# Designing a nanobody against YdeB

The target is the transcription factor YdeB from Bacillales.

Target sequence: MFQVGDNIVYPMHGVGVIEAIEEKEFPDEKQQYYVIKMSVSNMQVMIPACKIMNSKIRPVTELLALKQIMHDFQNGESETLLTWKERYKVNTDKLKTGEIREGAEVVRDLMRMKKEKTLNASEKKMLENAYGFLISELEVIKGITETQIKSFC

Starting nanobody, numbered sequentially along the chain: QVQLVESGGALVQPGGSLRLSCAASGFLQDFPWVRWYRQAPGKEREWVAAIENELGVRTYEDSVKGRFTISRDDARNTVYLQMNSLKPEDTAVYYCAAGNTEDFNGGFEPEFNEHWGQGTQVTVSS

Predicted complex (target, then binder):
């Protein structure tokens, strides 16, 4: 259950804050909606309160969970035998999960490729968006330090 | 397979209201999102609002929040854009669009829509 003031992640759209819970009337029916202000995309999201638990909207990751992810992230290996189309599909599926670990892996793998060869236009855009989503969530984790955020750079 | 036809564009005074309709010939529920865009003369097409099929999520560009409302009537296979408190800056051709899936890039880039209407003109002037 979410409350006004909570930071949330809406997968593929980034971090937002719940600004209000409002009753709205849309064709023939009144429903309660969470009103969410997104930080990255500069948009307002309204989701029916009865449907939010069926969505992939989640709380912002806690610091303890992030520390475990960082430890495993630095030691993880990238898949090396995929074609670019296969890699794009895998990375897209990871981003669609909305999980911070999956997004961090996409960022890591694309940054490693950037060092070794030129990313194509689609992969550059994917990296920019995935990195932006990752950083926007990291910045709102209670107790996070600037050094920890920069470790994903 | 889907054809989209917008209607409802008109000339209105500042502060006025309009309701745009996007009628579809196919099943809109086959697409995760139905979206409204607008294009002012000499500008690029920009996203305005979207409605998600499965969960009923509604999203709005920040400049229209509180003034515009997107809604859906499944019985008529139609999506609406109710526009209140219209401003001269809202003058544009408004387009309805539908696309396969959410794009990882924020979901609303025009290039990811597969079907477009031909547009309806909204003019806000005194």
């Amino acid at each position: 259950m979410f409350q006004v003031g909570d930071n949330i992640v809406y997968p593929m759209h980034g971090v937002g804050v719940i600004e209000a819970i409002e009753e709205k009337e849309f064709p023939d029916e009144k429903q309660q909606y969470y009103v969410i202000k997104m930080s990255v995309s500069n948009m307002q999201v309204m989701i029916p309160a009865c449907k939010i638990m069926n969505s992939k909207i989640r709380p912002v990751t806690e610091l303890l969970a992030l520390k475990q992810i960082m430890h495993d992230f630095q030691n993880g290996e990238s898949e090396t035998l995929l074609t670019w189309k296969e890699r794009y599909k895998v990375n897209t599926d990871k981003l669609k999960t909305g999980e911070i670990r999956e997004g961090a892996e996409v960022v890591r793998d694309l940054m490693r490729m950037k060092k070794e060869k030129t990313l194509n236009a689609s992969e550059k855009k994917m990296l920019e968006n995935a990195y932006g989503f990752l950083i926007s969530e990291l910045e709102v984790i209670k107790g996070i330090t600037e050094t920890q955020i920069k470790s994903f750079c | 397979q889907v054809q989209l036809v917008e209607s409802g564009g008109a000339l209105v005074q500042p502060g006025g209201s309009l309701r745009l309709s996007c009628a579809a010939s196919g099943f809109l529920q086959d697409f995760p999102w139905v979206r409204w865009y607008r294009q002012a003369p000499g500008k690029e097409r920009e996203w305005v609002a979207a409605i998600e099929n499965e969960l009923g999520v509604r999203t709005y560009e920040d400049s229209v929040k509180g003034r515009f409302t997107i809604s859906r009537d499944d019985a008529r296979n139609t999506v609406y854009l109710q526009m209140n408190s219209l401003k001269p800056e809202d003058t544009a051709v408004y387009y309805c669009a539908a696309g396969n899936t959410e794009d990882f890039n924020g979901g609303f880039e025009p290039e990811f829509n597969e079907h477009w209407g031909q547009g309806t003109q909204v003019t806000v002037s005194s």

Every structure and every effect on binding described here is a computational prediction, and none is a measurement.

1. What does D30S do in the binder's first hypervariable loop, CDR1, where D30 has no lasting contact with the target? Predicted binding is about the same, so the starting design remains the baseline, the best design so far and the one each step is built on and compared with. Serine finds no steady partner either, which probably explains why removing the charge matters so little.

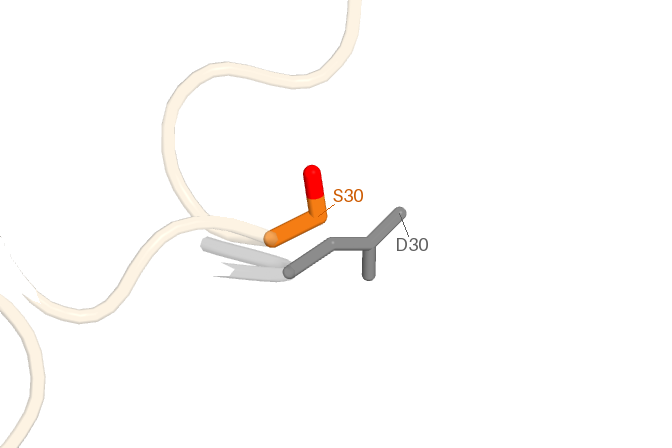
D30S, with the old side chain gray and the new one orange; target residues, blue in close-ups, are too distant to appear here. Dashes in these pictures mark polar contacts in a single prediction; the description keeps to bonds found in a majority of the models.

2. In CDR3, binder N105 hydrogen-bonds to target N129. What follows from N105D, which keeps the shape but adds a negative charge? The variant is a poorer predicted binder and is dropped. The model cannot place it with confidence, so there are no new contacts to read. One possibility is that a carboxylate is costly to strip of water near the target's nonpolar M12, M126 and F133.

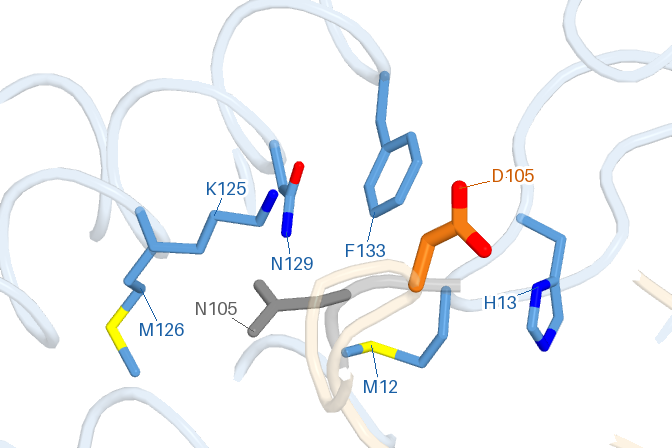
N105D among target M12, H13, K125, M126, N129 and F133.

3. In CDR2, binder V57 rests on target I47, and binder T59 on target M43 and V45. How does V57I/T59Q fare? Predicted binding is weaker, and the baseline stands. No reliable structure of the complex emerges. A long, polar glutamine may suit this hydrophobic surface badly, or isoleucine may crowd it, but the two substitutions cannot be judged separately.

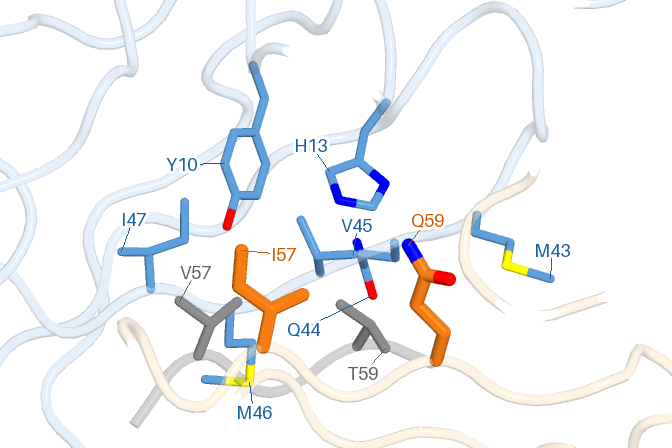
V57I/T59Q with target Y10, H13 and the strand from M43 to I47.

4. What happens when N105G removes the binder side chain that hydrogen-bonds to target N129? Predicted binding hardly changes, and N105 stays. The glycine makes a backbone hydrogen bond with target M12. Elsewhere, binder W33 gains contact with target H13, while binder Y60 and D62 lose their backbone bonds to the target. The asparagine thus seems dispensable, suggesting that N105D suffers from what aspartate adds.

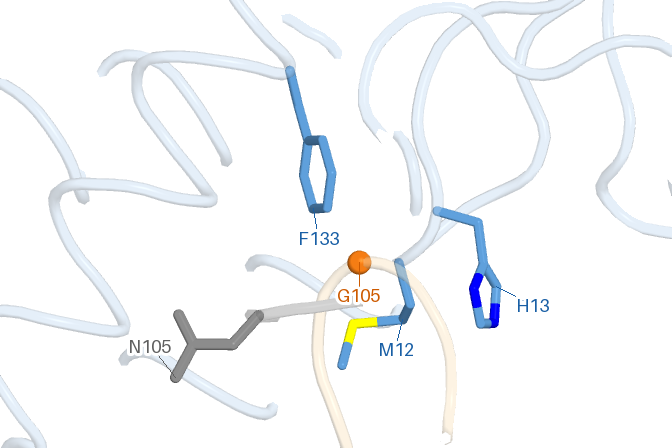
N105G near target M12, H13 and F133, with the old binder laid onto the new pose.

5. Binder R58, in CDR2, lies against target F26 and Y33, hydrogen-bonds to that tyrosine, and pairs its backbone with target M46. What does reversing its charge with R58E do? By the model, the variant is less likely to bind, and it is set aside. Its placement on the target is uncertain. Glutamate probably cannot replace arginine's flat, positive end group, which suits aromatic rings.

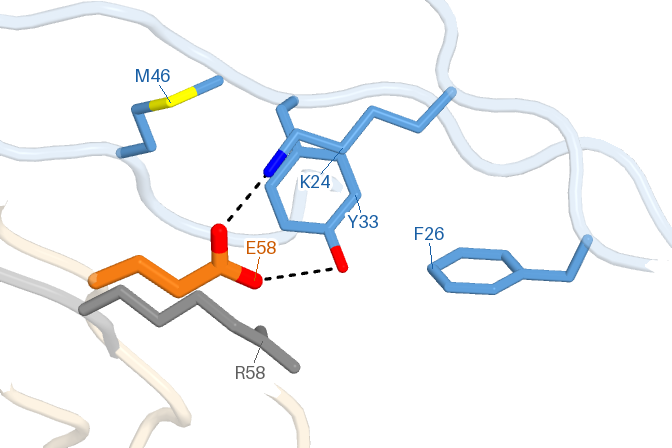
R58E beside target K24, F26, Y33 and M46.

6. Valine is nonpolar and favors extended strands. How does R58V compare with the arginine that touches target F26, Y33 and M46? It gives weaker predicted binding, so R58 remains. The model settles on no dependable arrangement. Valine could in principle keep the backbone pairing, but it is likely too short to cover the rings, and its side chain cannot hydrogen-bond.

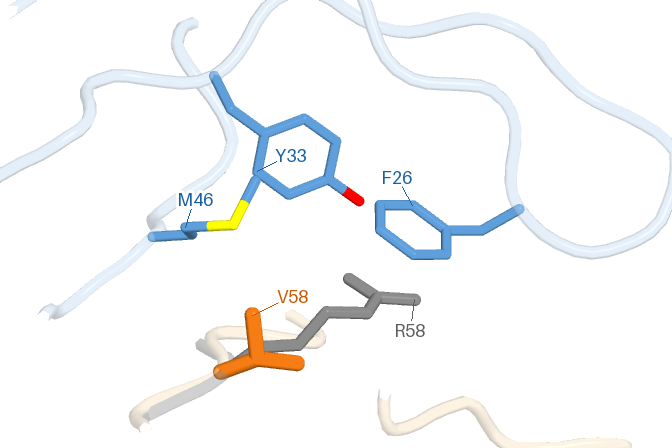
R58V laid onto the earlier design's pose, with target F26, Y33 and M46.

7. Binder D103, in CDR3, only grazes target M12. Does neutralizing it with D103N matter? The variant is about as likely to bind, by the model, and the baseline is unchanged. Asparagine brushes target M12 and H13, the binder shifts, and its Y60 and D62 lose backbone bonds to target Q44 and N42. With so little contact, the charge at 103 appears to contribute little.

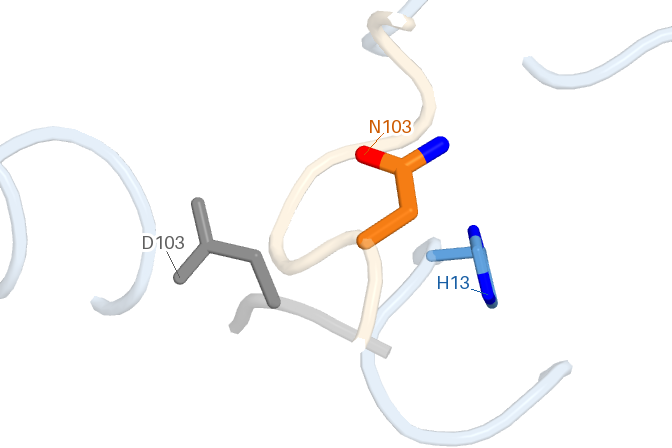
D103N next to target H13.

8. What does R58P do where the binder's arginine meets target F26 and Y33 with its side chain and target M46 with its backbone? The result is a poorer predicted binder, which is not kept. There is no trustworthy complex to inspect. Proline lacks a backbone NH and could disrupt strand pairing, although glutamate and valine also fall short, so losing arginine may be explanation enough.

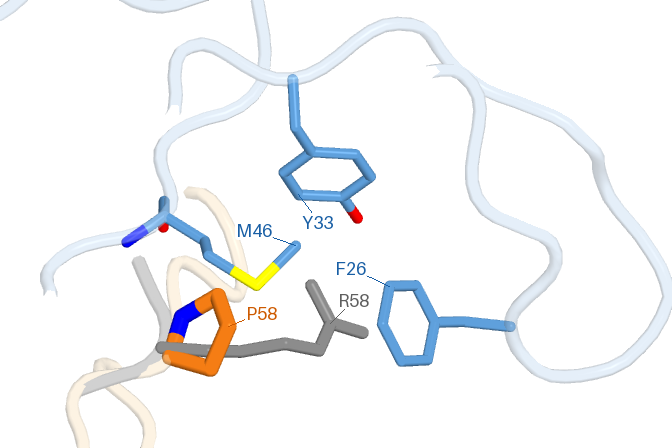
R58P laid onto the earlier design's pose, with target F26, Y33 and M46.

9. Binder G56, in CDR2, skims target Y33, M46 and P48. What comes of giving it a long, positive side chain with G56K? Predicted binding is stronger, and this design becomes the baseline. Lysine has the same faint contacts as glycine. Elsewhere, binder D62 gains a hydrogen bond to the backbone of target M43, and binder S71 leaves target P27. These contacts do not clearly explain the gain; a change in loop flexibility or overall charge may contribute.

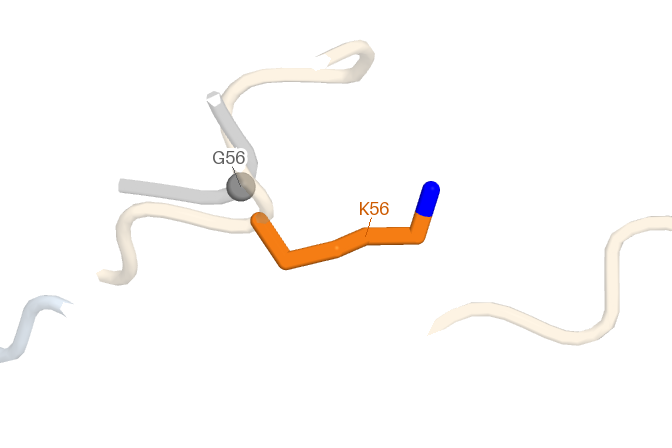
G56K, with no target residue near enough to be drawn.

10. Binder T59 sits on target M43 and V45, while binder F104, in CDR3, now touches target M12, L95 and N129. What is the effect of T59L/F104I? The model finds the variant more likely to bind, and both substitutions are carried forward. L59 keeps the threonine's partners, and I104 nestles against target M12, T92, L95 and M126. Leucine plausibly matches its nonpolar neighbors better than threonine does, but either substitution could be responsible.

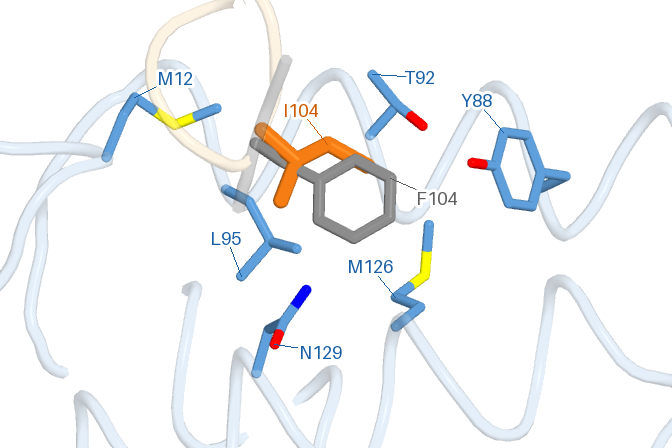
F104I among target M12, Y88, T92, L95, M126 and N129.

11. Binder G106, in CDR3, is only lightly in touch with target M12 and H13. How does the loop respond to G106D? Predicted binding stays level, and glycine is retained. Aspartate leans on and hydrogen-bonds to target Y10, and its backbone bonds to target H13. Meanwhile binder I104 loses target M12 and L95, and binder N105 loses its bond to target N129. The gains and losses may simply cancel.

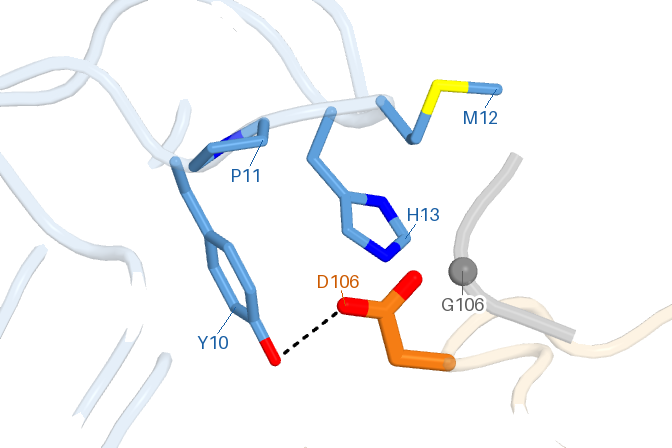
G106D with target Y10, P11, M12 and H13.

12. Binder V57 contacts target I47. What does one more carbon, in V57L, change? The variant is neither a better nor a poorer predicted binder, so V57 stays. Leucine rests on the same isoleucine, with small adjustments nearby: binder K56 settles against target P48, and binder L55 leaves target K51. Either aliphatic side chain seems adequate for this spot.

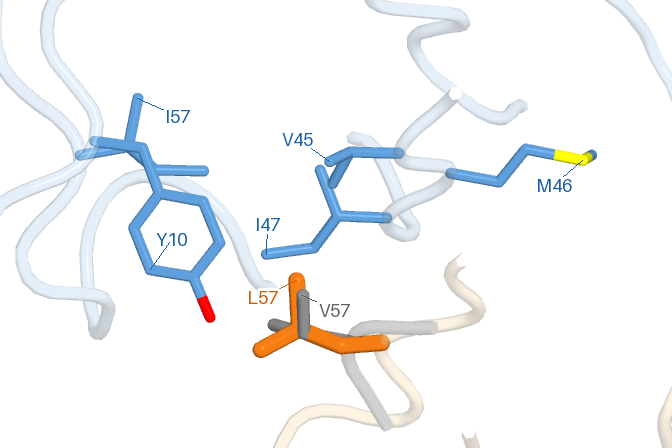
V57L with the target's Y10, V45, M46, I47 and I57.

13. Binder V57 meets target I47, and binder I104 meets target M12, T92, L95 and M126. What if both become aromatic, in V57Y/I104F? Predicted binding weakens, and neither substitution is adopted. Y57 reaches target Y10 as well as I47, F104 holds only target M12 and M126, and binder L55 loses target S55. Lost packing on the target helix bearing T92 and L95 may be the cost, or tyrosine's bulk may disturb CDR2; this step cannot tell which.

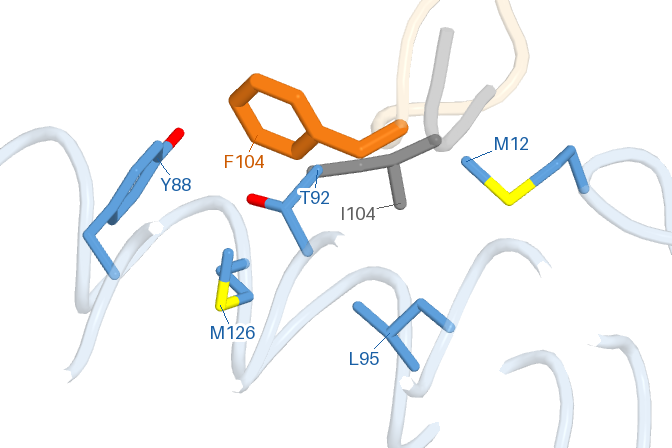
I104F among target M12, Y88, T92, L95 and M126.

14. Binder L55, in CDR2, lies across target K51, N54 and S55. How does L55D fare among these polar neighbors? It makes the design less likely to bind, by the model, and leucine is kept. Aspartate does form a salt bridge with target K51, and binder R58 gains one with target E29, but leucine's packing is gone. An exposed ion pair competes with water and probably repays less than the lost surface contact.

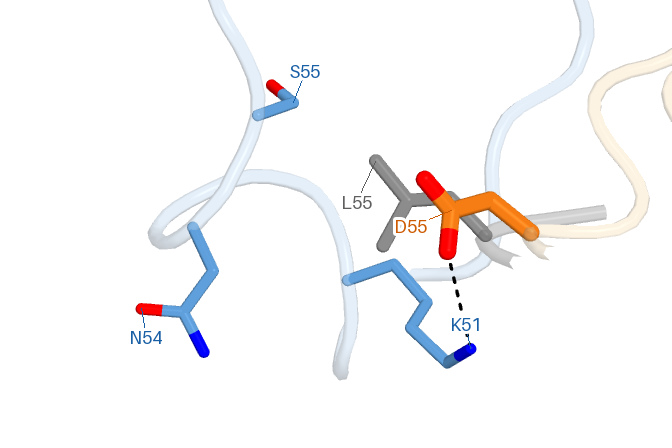
L55D facing target K51, N54 and S55.

15. Binder R58 lies on target F26 and hydrogen-bonds to target Y33 and M46, whereas binder D103 scarcely reaches target M12. What does R58G/D103T do? Predicted binding is far weaker, and the baseline holds. The model offers no convincing placement. Loss of arginine is the likelier cause, given the single substitutions at 58 and the indifference to D103N, though a contribution from threonine cannot be excluded.

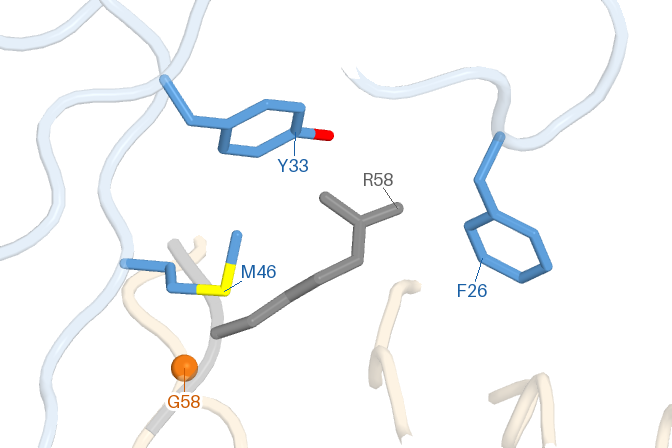
R58G beside target F26, Y33 and M46.

16. Binder I104 is surrounded by target M12, T92, L95 and M126. What happens with the much larger side chain of I104W? This is a better predicted binder, and it becomes the baseline. Tryptophan spreads over target T92, L95, K125, M126 and N129 and hydrogen-bonds to target Y88. Its broad ring likely spans these helices while supplying an NH donor that isoleucine and phenylalanine lack. Binder N105 loses its bond to target N129, which again looks dispensable.

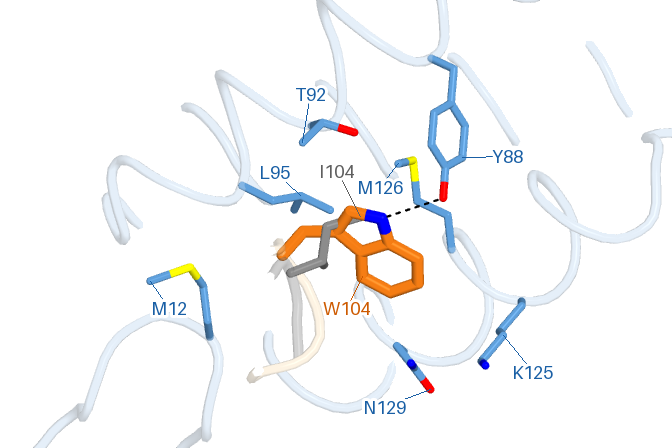
I104W among target M12, Y88, T92, L95, K125, M126 and N129.

17. Binder K56 makes glancing contact with target Y33, M46 and P48, and binder G99, in CDR3, has no consistent target partner. What follows from K56G/G99S? Computed binding is weaker, so both substitutions are discarded. Neither position changes its contacts, though binder W104 loses target T92 and binder D62 gains polar contacts, including a salt bridge with target K37. The contacts give no clear explanation. The result agrees with step 9 in favoring lysine at 56, but serine at 99 may also play a part.

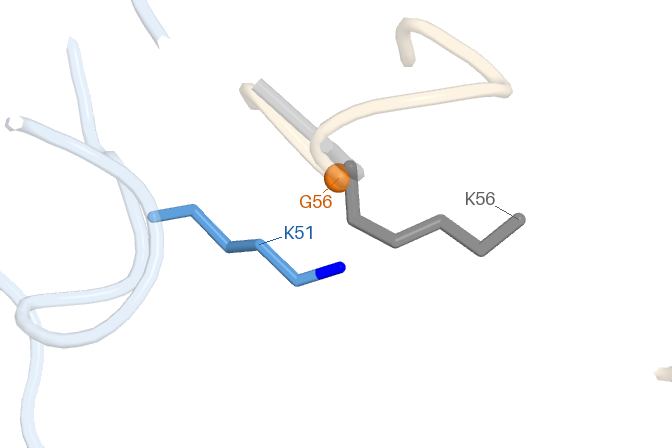
K56G near target K51.

18. With W104 in the binder, L55 still covers target K51, N54 and S55. How does L55D behave in this setting? Predicted binding is again weaker, and L55 stays. This time aspartate only brushes target P48 and K51, with no salt bridge, and binder W104 loses target K125. The same outcome on two baselines supports the inference that leucine's packing is worth more here than a complementary charge.

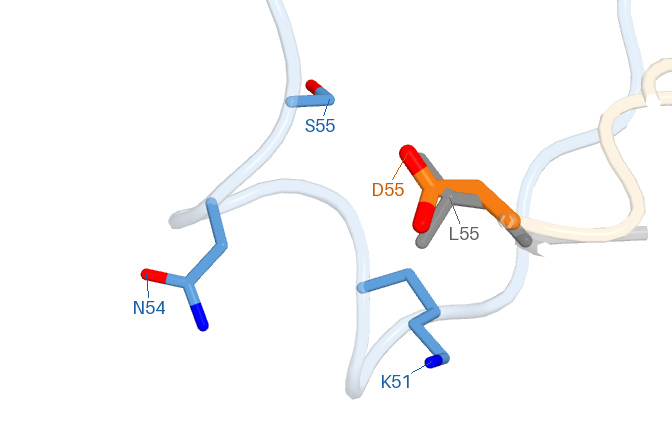
L55D alongside target K51, N54 and S55.

The best design overall comes from step 16. It carries G56K/T59L/F104W relative to the starting nanobody and is a far better predicted binder, with a confidently modelled interface.

Final sequence: QVQLVESGGALVQPGGSLRLSCAASGFLQDFPWVRWYRQAPGKEREWVAAIENELKVRLYEDSVKGRFTISRDDARNTVYLQMNSLKPEDTAVYYCAAGNTEDWNGGFEPEFNEHWGQGTQVTVSS

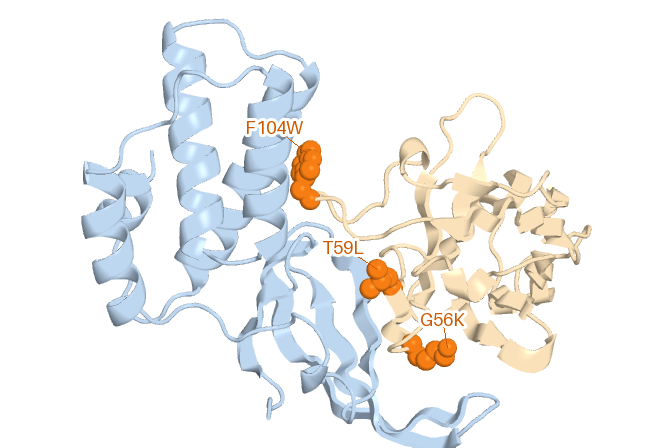
The whole final complex, with the target pale blue, the binder pale orange and the side chains that differ from the start as orange spheres.

What, then, does YdeB want from a binder? The predictions favor pairing with the target strand from N42 to I47: binder R58 and Y60 make backbone hydrogen bonds to target M46 and Q44, while binder W47, V57, L59 and F108 cover the strand's hydrophobic side chains. Arginine at 58, which also engages target F26 and Y33, is preferred to every replacement tried. Position 57 accepts valine or leucine, and leucine at 59 is favored, though only as part of a double substitution. Nearby, the model prefers leucine at 55 for packing and lysine at 56 for reasons the contacts leave open.

On the target's helices, the predictions favor tryptophan at binder position 104, combining a broad nonpolar face with a hydrogen bond to target Y88. Binder E102 and E109 add polar contacts with target K96 and K125, but their importance is untested.

The predictions argue against replacing R58, against aspartate at 55 or 105, and against the combinations V57I/T59Q, V57Y/I104F and K56G/G99S. They also discourage trading packing for a new salt bridge or hydrogen bond, an exchange that weakens predicted binding at 55 and gains nothing at 106.